# Binder notebook: a small protein against invasion associated locus B

## The target and its site

The target was the invasion associated locus B (IalB) protein from an unclassified Pseudovibrio; the stretch used may be only one domain of it. The binder was a 65-residue minibinder. All of the structures below, and all of the binding outcomes, were computed; nothing was measured.

Target sequence: MGLFGSAYKFARRVRVQTLVFLACSLVMTPGFVQDATAGASFWQTKCEGVSREASGLRCVAVQTISLKKSKKLLFKFEVVAPPSNRKPYLLIQGPLGIHLSAGWQLFLDEKLQETLPINTCDARGCFSSKQLNADLLRSWSKGSKLMIKFAPSPGKEQIVDIPLQGFGKALNAIR

Starting binder sequence: MEALEFKLKGVDVTVYFDPEEKKVLRVEIEIGEDSPAFENDEALRKLIDEAADIVDEFIEEEAKQ

Modelled complex:
Amino acid sequence: MGLFGSAYKFARRVRVQTLVFLACSLVMTPGFVQDATAGASFWQTKCEGVSREASGLRCVAVQTISLKKSKKLLFKFEVVAPPSNRKPYLLIQGPLGIHLSAGWQLFLDEKLQETLPINTCDARGCFSSKQLNADLLRSWSKGSKLMIKFAPSPGKEQIVDIPLQGFGKALNAIR
Amino acid sequence: MEALEFKLKGVDVTVYFDPEEKKVLRVEIEIGEDSPAFENDEALRKLIDEAADIVDEFIEEEAKQ
Repeated sequence: MGLFGSAYKFARRVRVQTLVFLACSLVMTPGFVQDATAGASFWQTKCEGVSREASGLRCVAVQTISLKKSKKLLFKFEVVAPPSNRKPYLLIQGPLGIHLSAGWQLFLDEKLQETLPINTCDARGCFSSKQLNADLLRSWSKGSKLMIKFAPSPGKEQIVDIPLQGFGKALNAIR
Repeated sequence: MEALEFKLKGVDVTVYFDPEEKKVLRVEIEIGEDSPAFENDEALRKLIDEAADIVDEFIEEEAKQ
């Protein structure tokens, strides 16, 4: 496999639906999951566009929490700014197999902010969305952490911390 | 649908494409603390177009094999 003969051939090729195809060419074994414990910022900015016909950019500020051993996604927090109006909204993706009626109890710096209903679930997880306003965004930019509390089963509780270090910077990139 | 992941001008990019239609579908750019700052949407669009061009060339070269 010398599929890759030029400098940009250091790229890693991934099949989104079937990850096992192109036997062969192995270039580098990248590390594994992104460091869950590293970095001065816990938030990343990703921007996407449609090539050549793209007239808009869609940027998100995102934090992903994964289980260390299995690398399985636990939570994904996205603040999304659609190109047409630039009004951000929050999209939370969390685990399947939970007590849905408890929803996501969202805390800012240990104070309950809101309980969000779980809007829908599919094979990837359970999702909630919420439009954000300027006051809320300011409070998150000044805060230290969010916590999301949920019920893995009736009568049980679990809490996951979502640090806010880097959120204000990532938010500024999507405005 | 398939994707290529690579660095372009110090920025991590992921380009999604359709190998049957030989067409780039979209480009994702990850911006971290170690990435260059982008001053405006025009700079980001230029990088997106450049990444798409690179993968378009890759698709054409692969089709000749």

The site was built around two exposed target strands. One ran through Arg12, Arg13, Val14 and Arg15, and the binder's strand 1 paired with it backbone to backbone. The other ran from Gln44 to Gly49, where the binder's strand 3 paired in the same way. The binder's helix 1 lay across the target loop from Val50 to Leu57 and reached Tyr8 and Phe4. Much of this surface was basic, with Arg12, Arg13, Arg15, Lys46 and Arg52 all exposed. The acidic Glu48 was an exception. The starting binder met the basic residues with acids: its Glu2, Glu5 and Glu62 faced the arginines of the first strand, and its Asp53 and Asp56 faced Arg52.

Each mutant below was compared with the reference, meaning the best design up to that point.

## Helix 1 over the target's 47–57 stretch

Assessed arginine 45 to glutamine; the mutant was predicted to outperform the reference by a wide margin. Binder Arg45, on helix 1, had used its side chain to hydrogen-bond to the backbone of target Ala54. Gln45 hydrogen-bonded instead to the backbone of target Val50 and rested against Ala54, while the whole binder settled into a somewhat different position. A plausible reason is that glutamine could still hydrogen-bond without bringing a positive charge close to target Arg52. The substitution was carried forward.

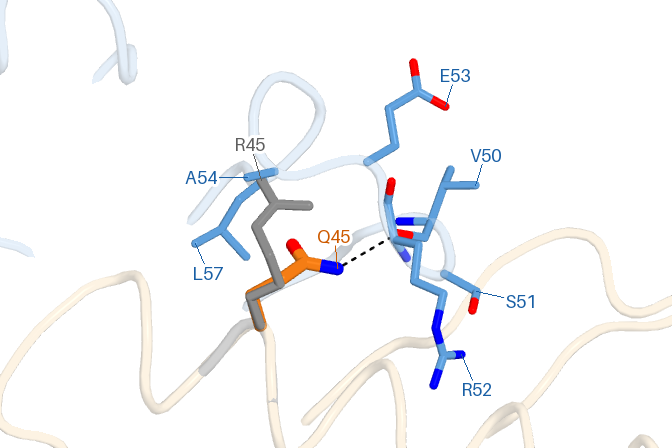
Arginine 45 to glutamine near target residues Val50 to Ala54 and Leu57, with the old binder laid onto the new pose; the old side chain is gray, the new one orange and the target's residues blue. The close-ups each come from a single predicted structure, whose polar contacts are dashed; the text follows the consensus of the predictions, so the two can differ.

According to the prediction, the mutant with leucine 44 to serine bound the target better than the reference. Leu44 had packed against target Cys47 and Leu57; Ser44 only grazed Leu57. Elsewhere, binder Ile29 and Ile31 gained contact with Cys47, and Glu28 took over from Glu30 against Lys46. Asp41 and Gln45 lost their packing on Leu57 and Ala54. The smaller side chain may have left room for strand 3 to sit closer to Cys47. Serine 44 joined the reference.

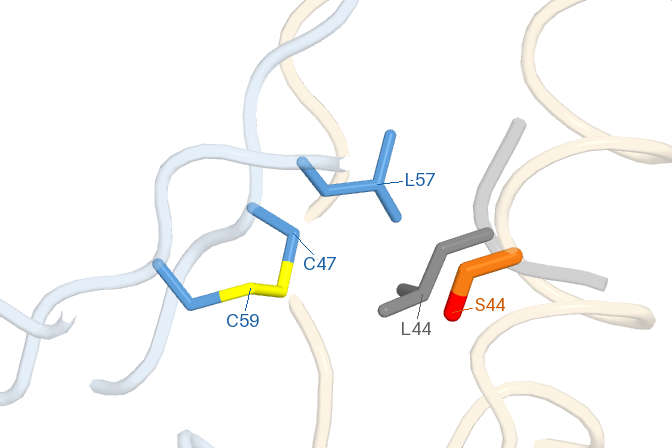
Leucine 44 to serine, with target residues Cys47, Leu57 and Cys59.

## The loop before helix 1 and the centre of strand 3

Here is what alanine 37 to threonine was predicted to do to this binder: it lowered affinity. Residue 37 sat in the loop leading into helix 1 and had no lasting contact with the target, either as alanine or as threonine. The one recorded change was distant, with binder Leu4 now packing on target Ala11. The contacts therefore did not explain the loss. The reference kept Ala37.

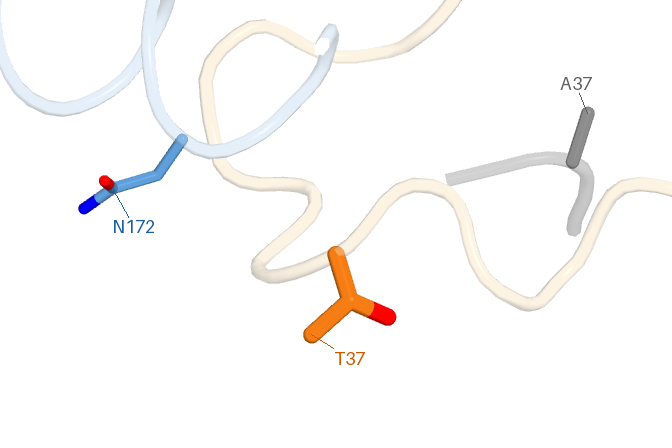
Alanine 37 to threonine, with target residue Asn172 and the old binder laid onto the new pose.

The modeled complex suggested that isoleucine 31 to tyrosine loosened binding to the target relative to the reference. Ile31, in the middle of strand 3, held Thr45 through backbone hydrogen bonds and packed on Thr45, Cys47 and Ala173. Tyr31 kept the strand pairing and the Thr45 packing, but lost one backbone hydrogen bond and the contacts with Cys47 and Ala173. Binder Phe38 moved onto Thr45 and Cys47, which did not make up the difference. The lost contacts probably contributed, since tyrosine is larger and more polar than isoleucine. Ile31 stayed.

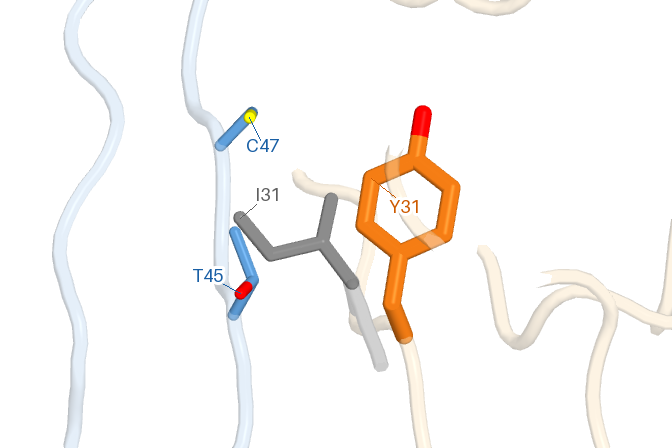
Isoleucine 31 to tyrosine, with target residues Thr45 and Cys47 and the old binder laid onto the new pose.

The predicted affinity of the mutant with alanine 37 to threonine and aspartate 41 to valine decreased. Thr37 again had no lasting contact. At the start of helix 1, Asp41 had only skimmed target Leu57 and Arg86, whereas Val41 packed on Leu57, one hydrophobic side chain against another. That gain did not carry the pair. Threonine 37 had already been unfavorable alone, so this mutant could not show what valine 41 did by itself. Neither substitution was kept.

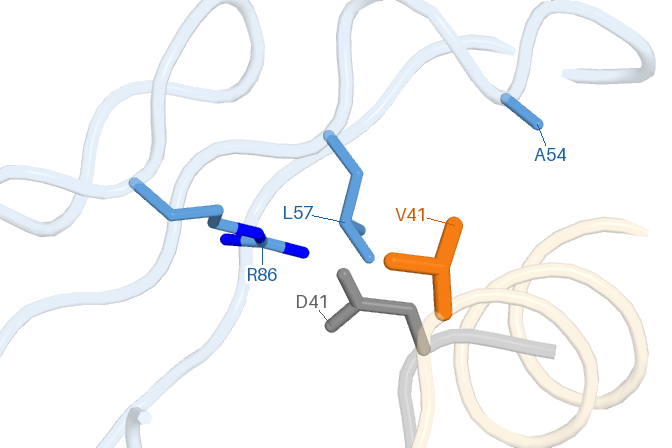
Aspartate 41 to valine, with target residues Ala54, Leu57 and Arg86 and the old binder laid onto the new pose.

Assessed isoleucine 31 to methionine together with isoleucine 48 to valine; the mutant was predicted to underperform the reference by a wide margin. Met31, like Tyr31, kept its pairing and packing with Thr45 but lost the second backbone hydrogen bond and the contacts with Cys47 and Ala173. On helix 1, Ile48 had packed on target Gly49 and Leu57; the smaller Val48 reached only Leu57. Reduced hydrophobic contact at both positions fits the result, though the two effects could not be separated. Both isoleucines remained.

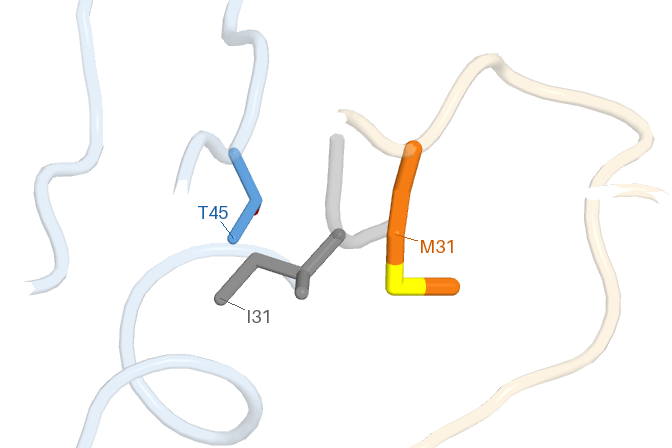
Isoleucine 31 to methionine, with target residue Thr45 and the old binder laid onto the new pose.

## Charged and polar positions across the binder

According to the prediction, the mutant with lysine 7 to arginine bound the target worse than the reference. Residue 7 was on strand 1, and neither side chain made a lasting contact with the target. Both are positively charged, so charge offered no explanation, and the contacts offered none either. Lys7 was retained.

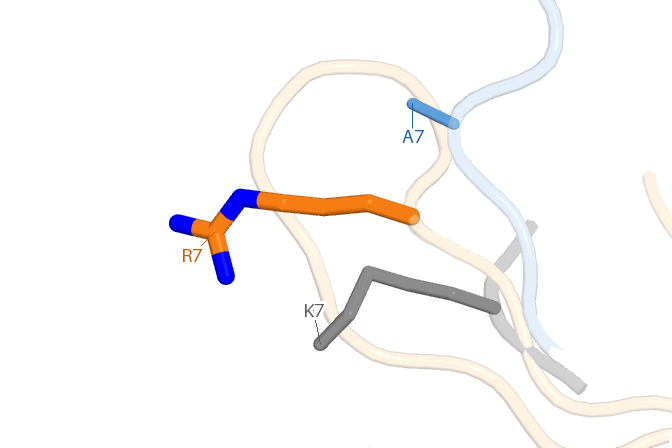
Lysine 7 to arginine, with target residue Ala7.

Here is what aspartate 49 to isoleucine was predicted to do to this binder: it lowered affinity, and by a large amount. Asp49, on helix 1, had hydrogen-bonded through its side chain to the backbone of target Arg52 and had packed on that residue. With Ile49, the modeling did not settle on a reliable placement for the binder, so no new contacts could be read. Isoleucine's side chain can neither form that hydrogen bond nor offer a negative charge near Arg52, which is a likely reason. Asp49 stayed.

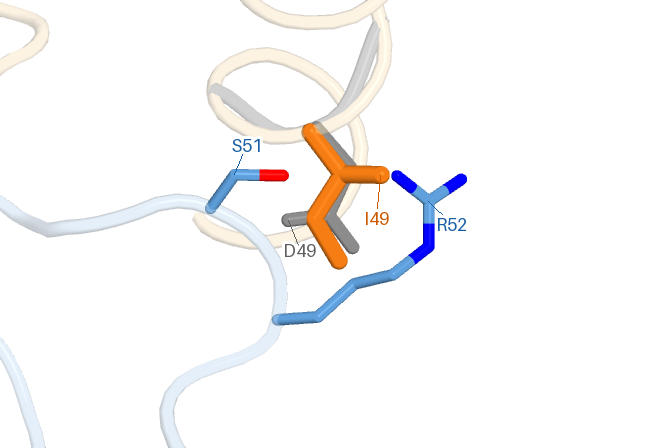
Aspartate 49 to isoleucine, with target residues Ser51 and Arg52 and the mutant laid onto the earlier design's pose.

The modeled complex suggested that glutamate 28 to tyrosine greatly loosened binding relative to the reference. Glu28, on strand 3, had formed a salt bridge with target Lys46 and packed on it, despite lying close to the like-charged Glu48. No trustworthy placement emerged for the tyrosine mutant. Tyrosine is neutral and could not replace the salt bridge, which may account for much of the loss. Glu28 was kept.

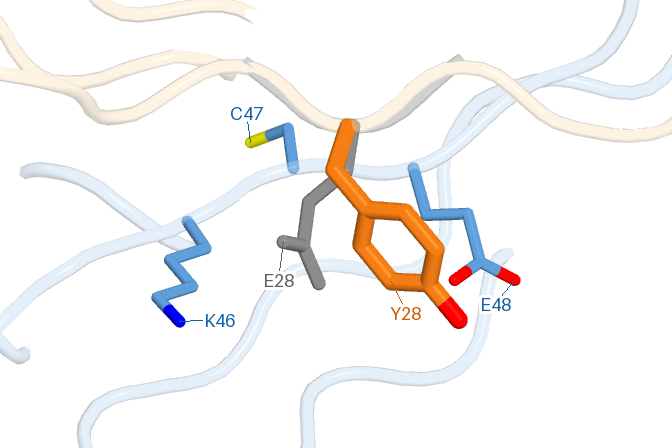
Glutamate 28 to tyrosine, with target residues Lys46, Cys47 and Glu48 and the mutant laid onto the earlier design's pose.

The predicted affinity of the mutant with glutamate 5 to glutamine and isoleucine 48 to alanine decreased sharply. Glu5, on strand 1, had no lasting contact in this reference, although in the starting design it had paired with target Arg12. Ile48 had packed on Gly49 and Leu57. The mutant's placement was too uncertain to interpret. Alanine offers much less hydrophobic surface than isoleucine, a possible cause, but the pair did not show which substitution mattered more. Neither was adopted.

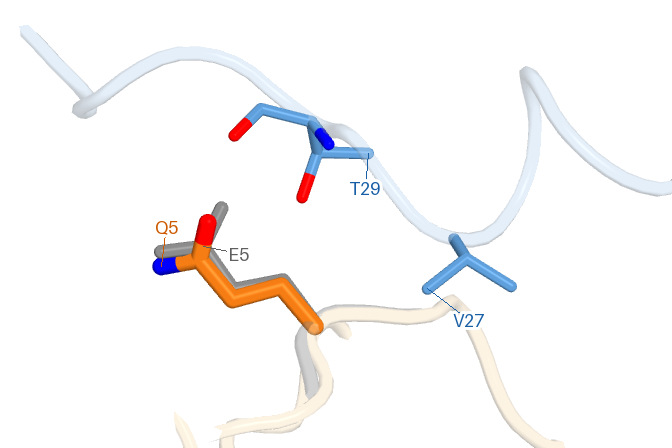
Glutamate 5 to glutamine, with target residues Val27 and Thr29 and the mutant laid onto the earlier design's pose.

## Strand 3 beside Lys46, and a position facing away

Assessed isoleucine 31 to leucine; the mutant was predicted to underperform the reference. Leu31 retained the backbone pairing and packing with Thr45, but it too lost the extra backbone hydrogen bond and the contacts with Cys47 and Ala173. Leucine is as hydrophobic as isoleucine and similar in size, so side-chain shape seems the likelier issue here. Ile31 remained.

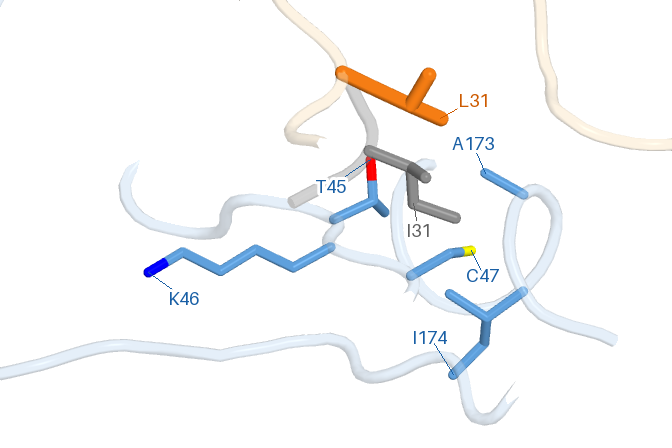
Isoleucine 31 to leucine, with target residues Thr45, Lys46, Cys47, Ala173 and Ile174.

According to the prediction, the mutant with aspartate 12 to isoleucine bound the target worse than the reference. Residue 12 was on strand 2, with no lasting target contact before or after. Binder Phe38 lost its packing on target Ala173, but nothing in the contacts connected that to residue 12, and the cause stayed open. Asp12 was kept.

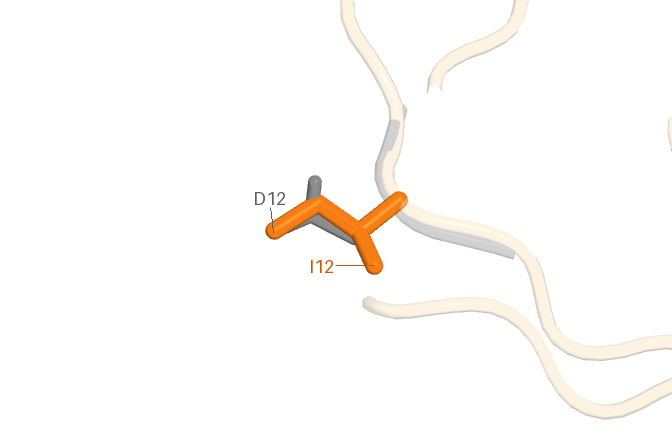
Aspartate 12 to isoleucine, with the old binder laid onto the new pose and no target residue close enough to be drawn.

Here is what glutamate 30 to valine was predicted to do to this binder: it lowered affinity. Glu30, on strand 3, had only brushed target Gln44, Thr45 and Lys46. Val30 packed more firmly on Gln44 and Lys46, yet the outcome was worse. The likely cost was the loss of a negative charge beside the positively charged Lys46. Glu30 stayed.

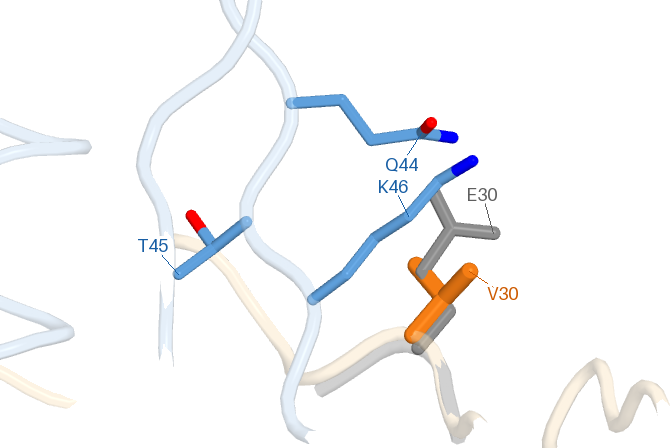
Glutamate 30 to valine, with target residues Gln44, Thr45 and Lys46 and the old binder laid onto the new pose.

## From Glu48 to the target's Arg175

The modeled complex suggested that arginine 26 to asparagine with aspartate 41 to valine tightened binding relative to the reference. On strand 3, Arg26 had formed a salt bridge with target Glu48; Asn26 gave that up and only skimmed Glu48, Gly49 and Val50. Val41 now packed on target Leu57, Arg86, Ile174 and Arg175, and its backbone hydrogen-bonded to that of Arg175. Binder Gly32 also gained a backbone hydrogen bond to Lys169, while Ile31 lost packing on Cys47 and Ala173. The broader hydrophobic contact of Val41 is a reasonable explanation, but asparagine 26 was never tested alone. Both substitutions entered the reference.

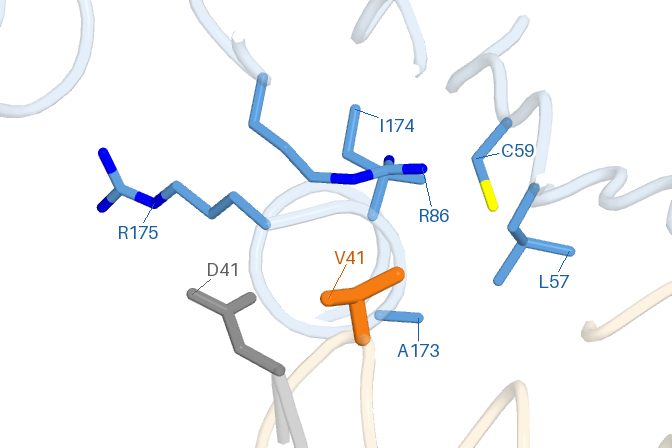
Aspartate 41 to valine, with target residues Leu57, Cys59, Arg86, Ala173, Ile174 and Arg175.

The predicted affinity of the mutant with asparagine 26 to histidine and isoleucine 48 to leucine decreased by a large amount. His26 hydrogen-bonded to target Glu48 and packed on Glu48 and Gly49. Leu48 packed on Gly49 and Leu57, where Ile48 had only light contact. Despite these gains, Gln45 lost its hydrogen bond to the backbone of Val50, which may have been part of the cost. The contacts did not assign the blame to either substitution, and the reference kept Asn26 and Ile48.

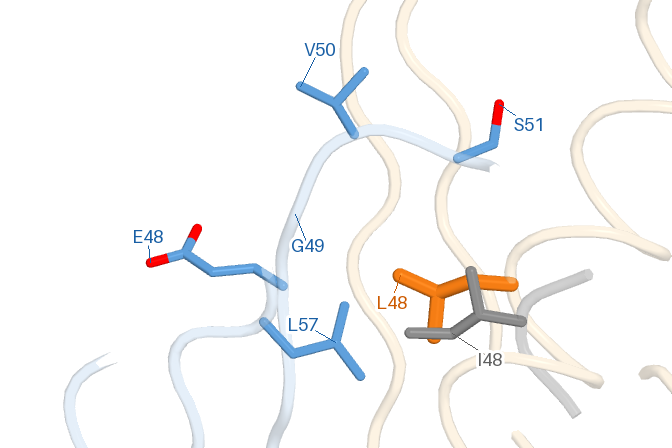
Isoleucine 48 to leucine, with target residues Glu48, Gly49, Val50, Ser51 and Leu57.

## The outer strand positions and the arginine strand

Assessed lysine 7 to arginine together with leucine 25 to arginine; the mutant was predicted to outperform the reference. Arg7 still made no lasting contact. On strand 3, residue 25 barely reached target Val50, whether leucine or arginine. The contacts left the gain unexplained. Arginine 7 had been unfavorable alone in an earlier reference, so its value may depend on its surroundings, or leucine 25 to arginine may have outweighed it. Both arginines were carried forward.

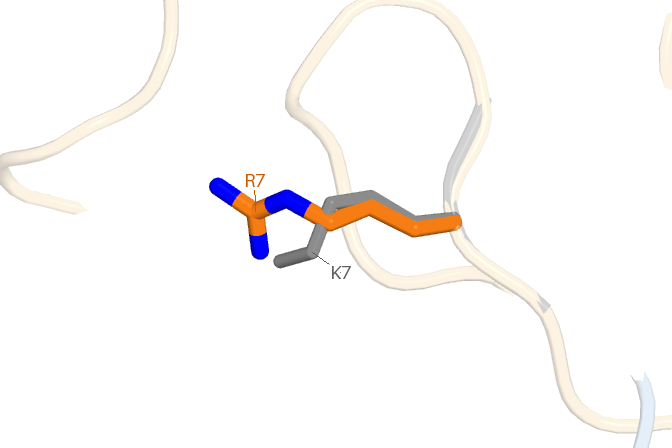
Lysine 7 to arginine, with the old binder laid onto the new pose and no target residue close enough to be drawn.

According to the prediction, the mutant with glutamate 2 to tyrosine bound the target far worse than the reference. Glu2, near the start of strand 1, had formed salt bridges with target Arg13 and Arg15. Tyr2 made no lasting contact, and the binder shifted. Gln45 lost its hydrogen bond to Val50 and its packing on Ala54, though it gained contact with Leu57. Removing a negative charge that faced two arginines is the most likely reason. Glu2 stayed.

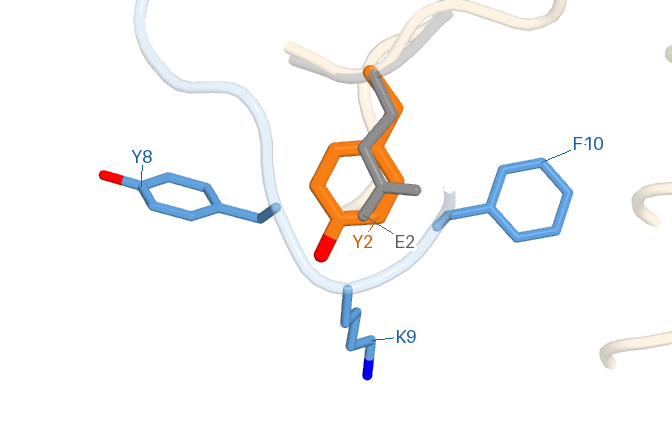
Glutamate 2 to tyrosine, with target residues Tyr8, Lys9 and Phe10 and the old binder laid onto the new pose.

The best design overall was therefore the reference holding arginine 7, arginine 25, asparagine 26, valine 41, serine 44 and glutamine 45. It was predicted to bind far better than the starting binder.

Final binder sequence: MEALEFRLKGVDVTVYFDPEEKKVRNVEIEIGEDSPAFENVEASQKLIDEAADIVDEFIEEEAKQ

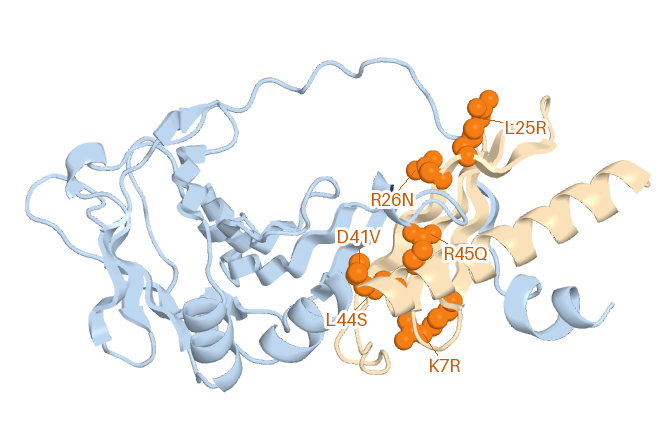
The whole final complex, with the target pale blue, the binder pale orange and the side chains that differ from the start shown as orange spheres.

## What this target wants from a binder

The predictions favored a binder that paired its strands with both exposed target strands and set acids against the basic residues. Glu2 served Arg13 and Arg15, and replacing it with tyrosine was costly. Glu28 and Glu30 lay along Lys46, and neither tyrosine at 28 nor valine at 30 was a good exchange. Asp49 suited Arg52 and its backbone; isoleucine there did badly. Glu5 probably belongs to the same group, but its only substitution came paired with a change at 48.

At the centre of strand 3, position 31 favored isoleucine. Tyrosine and leucine were each worse alone, and methionine was worse in a pair. Position 48 also appeared to favor isoleucine, though valine, alanine and leucine were each tried only alongside another substitution.

On helix 1, the predictions favored small or neutral polar side chains where the helix crossed the loop: serine at 44 and glutamine at 45. Valine at 41 could reach Leu57, Arg86, Ile174 and Arg175, but it fared well only beside asparagine 26 and poorly beside threonine 37.

Positions without steady contact still mattered. Threonine at 37 and isoleucine at 12 were best avoided, while arginines at 7 and 25 were favored as a pair, for reasons the contacts did not show. Added contact alone was a poor guide: valine 30 and leucine 48 both touched more of the target in mutants predicted to bind worse.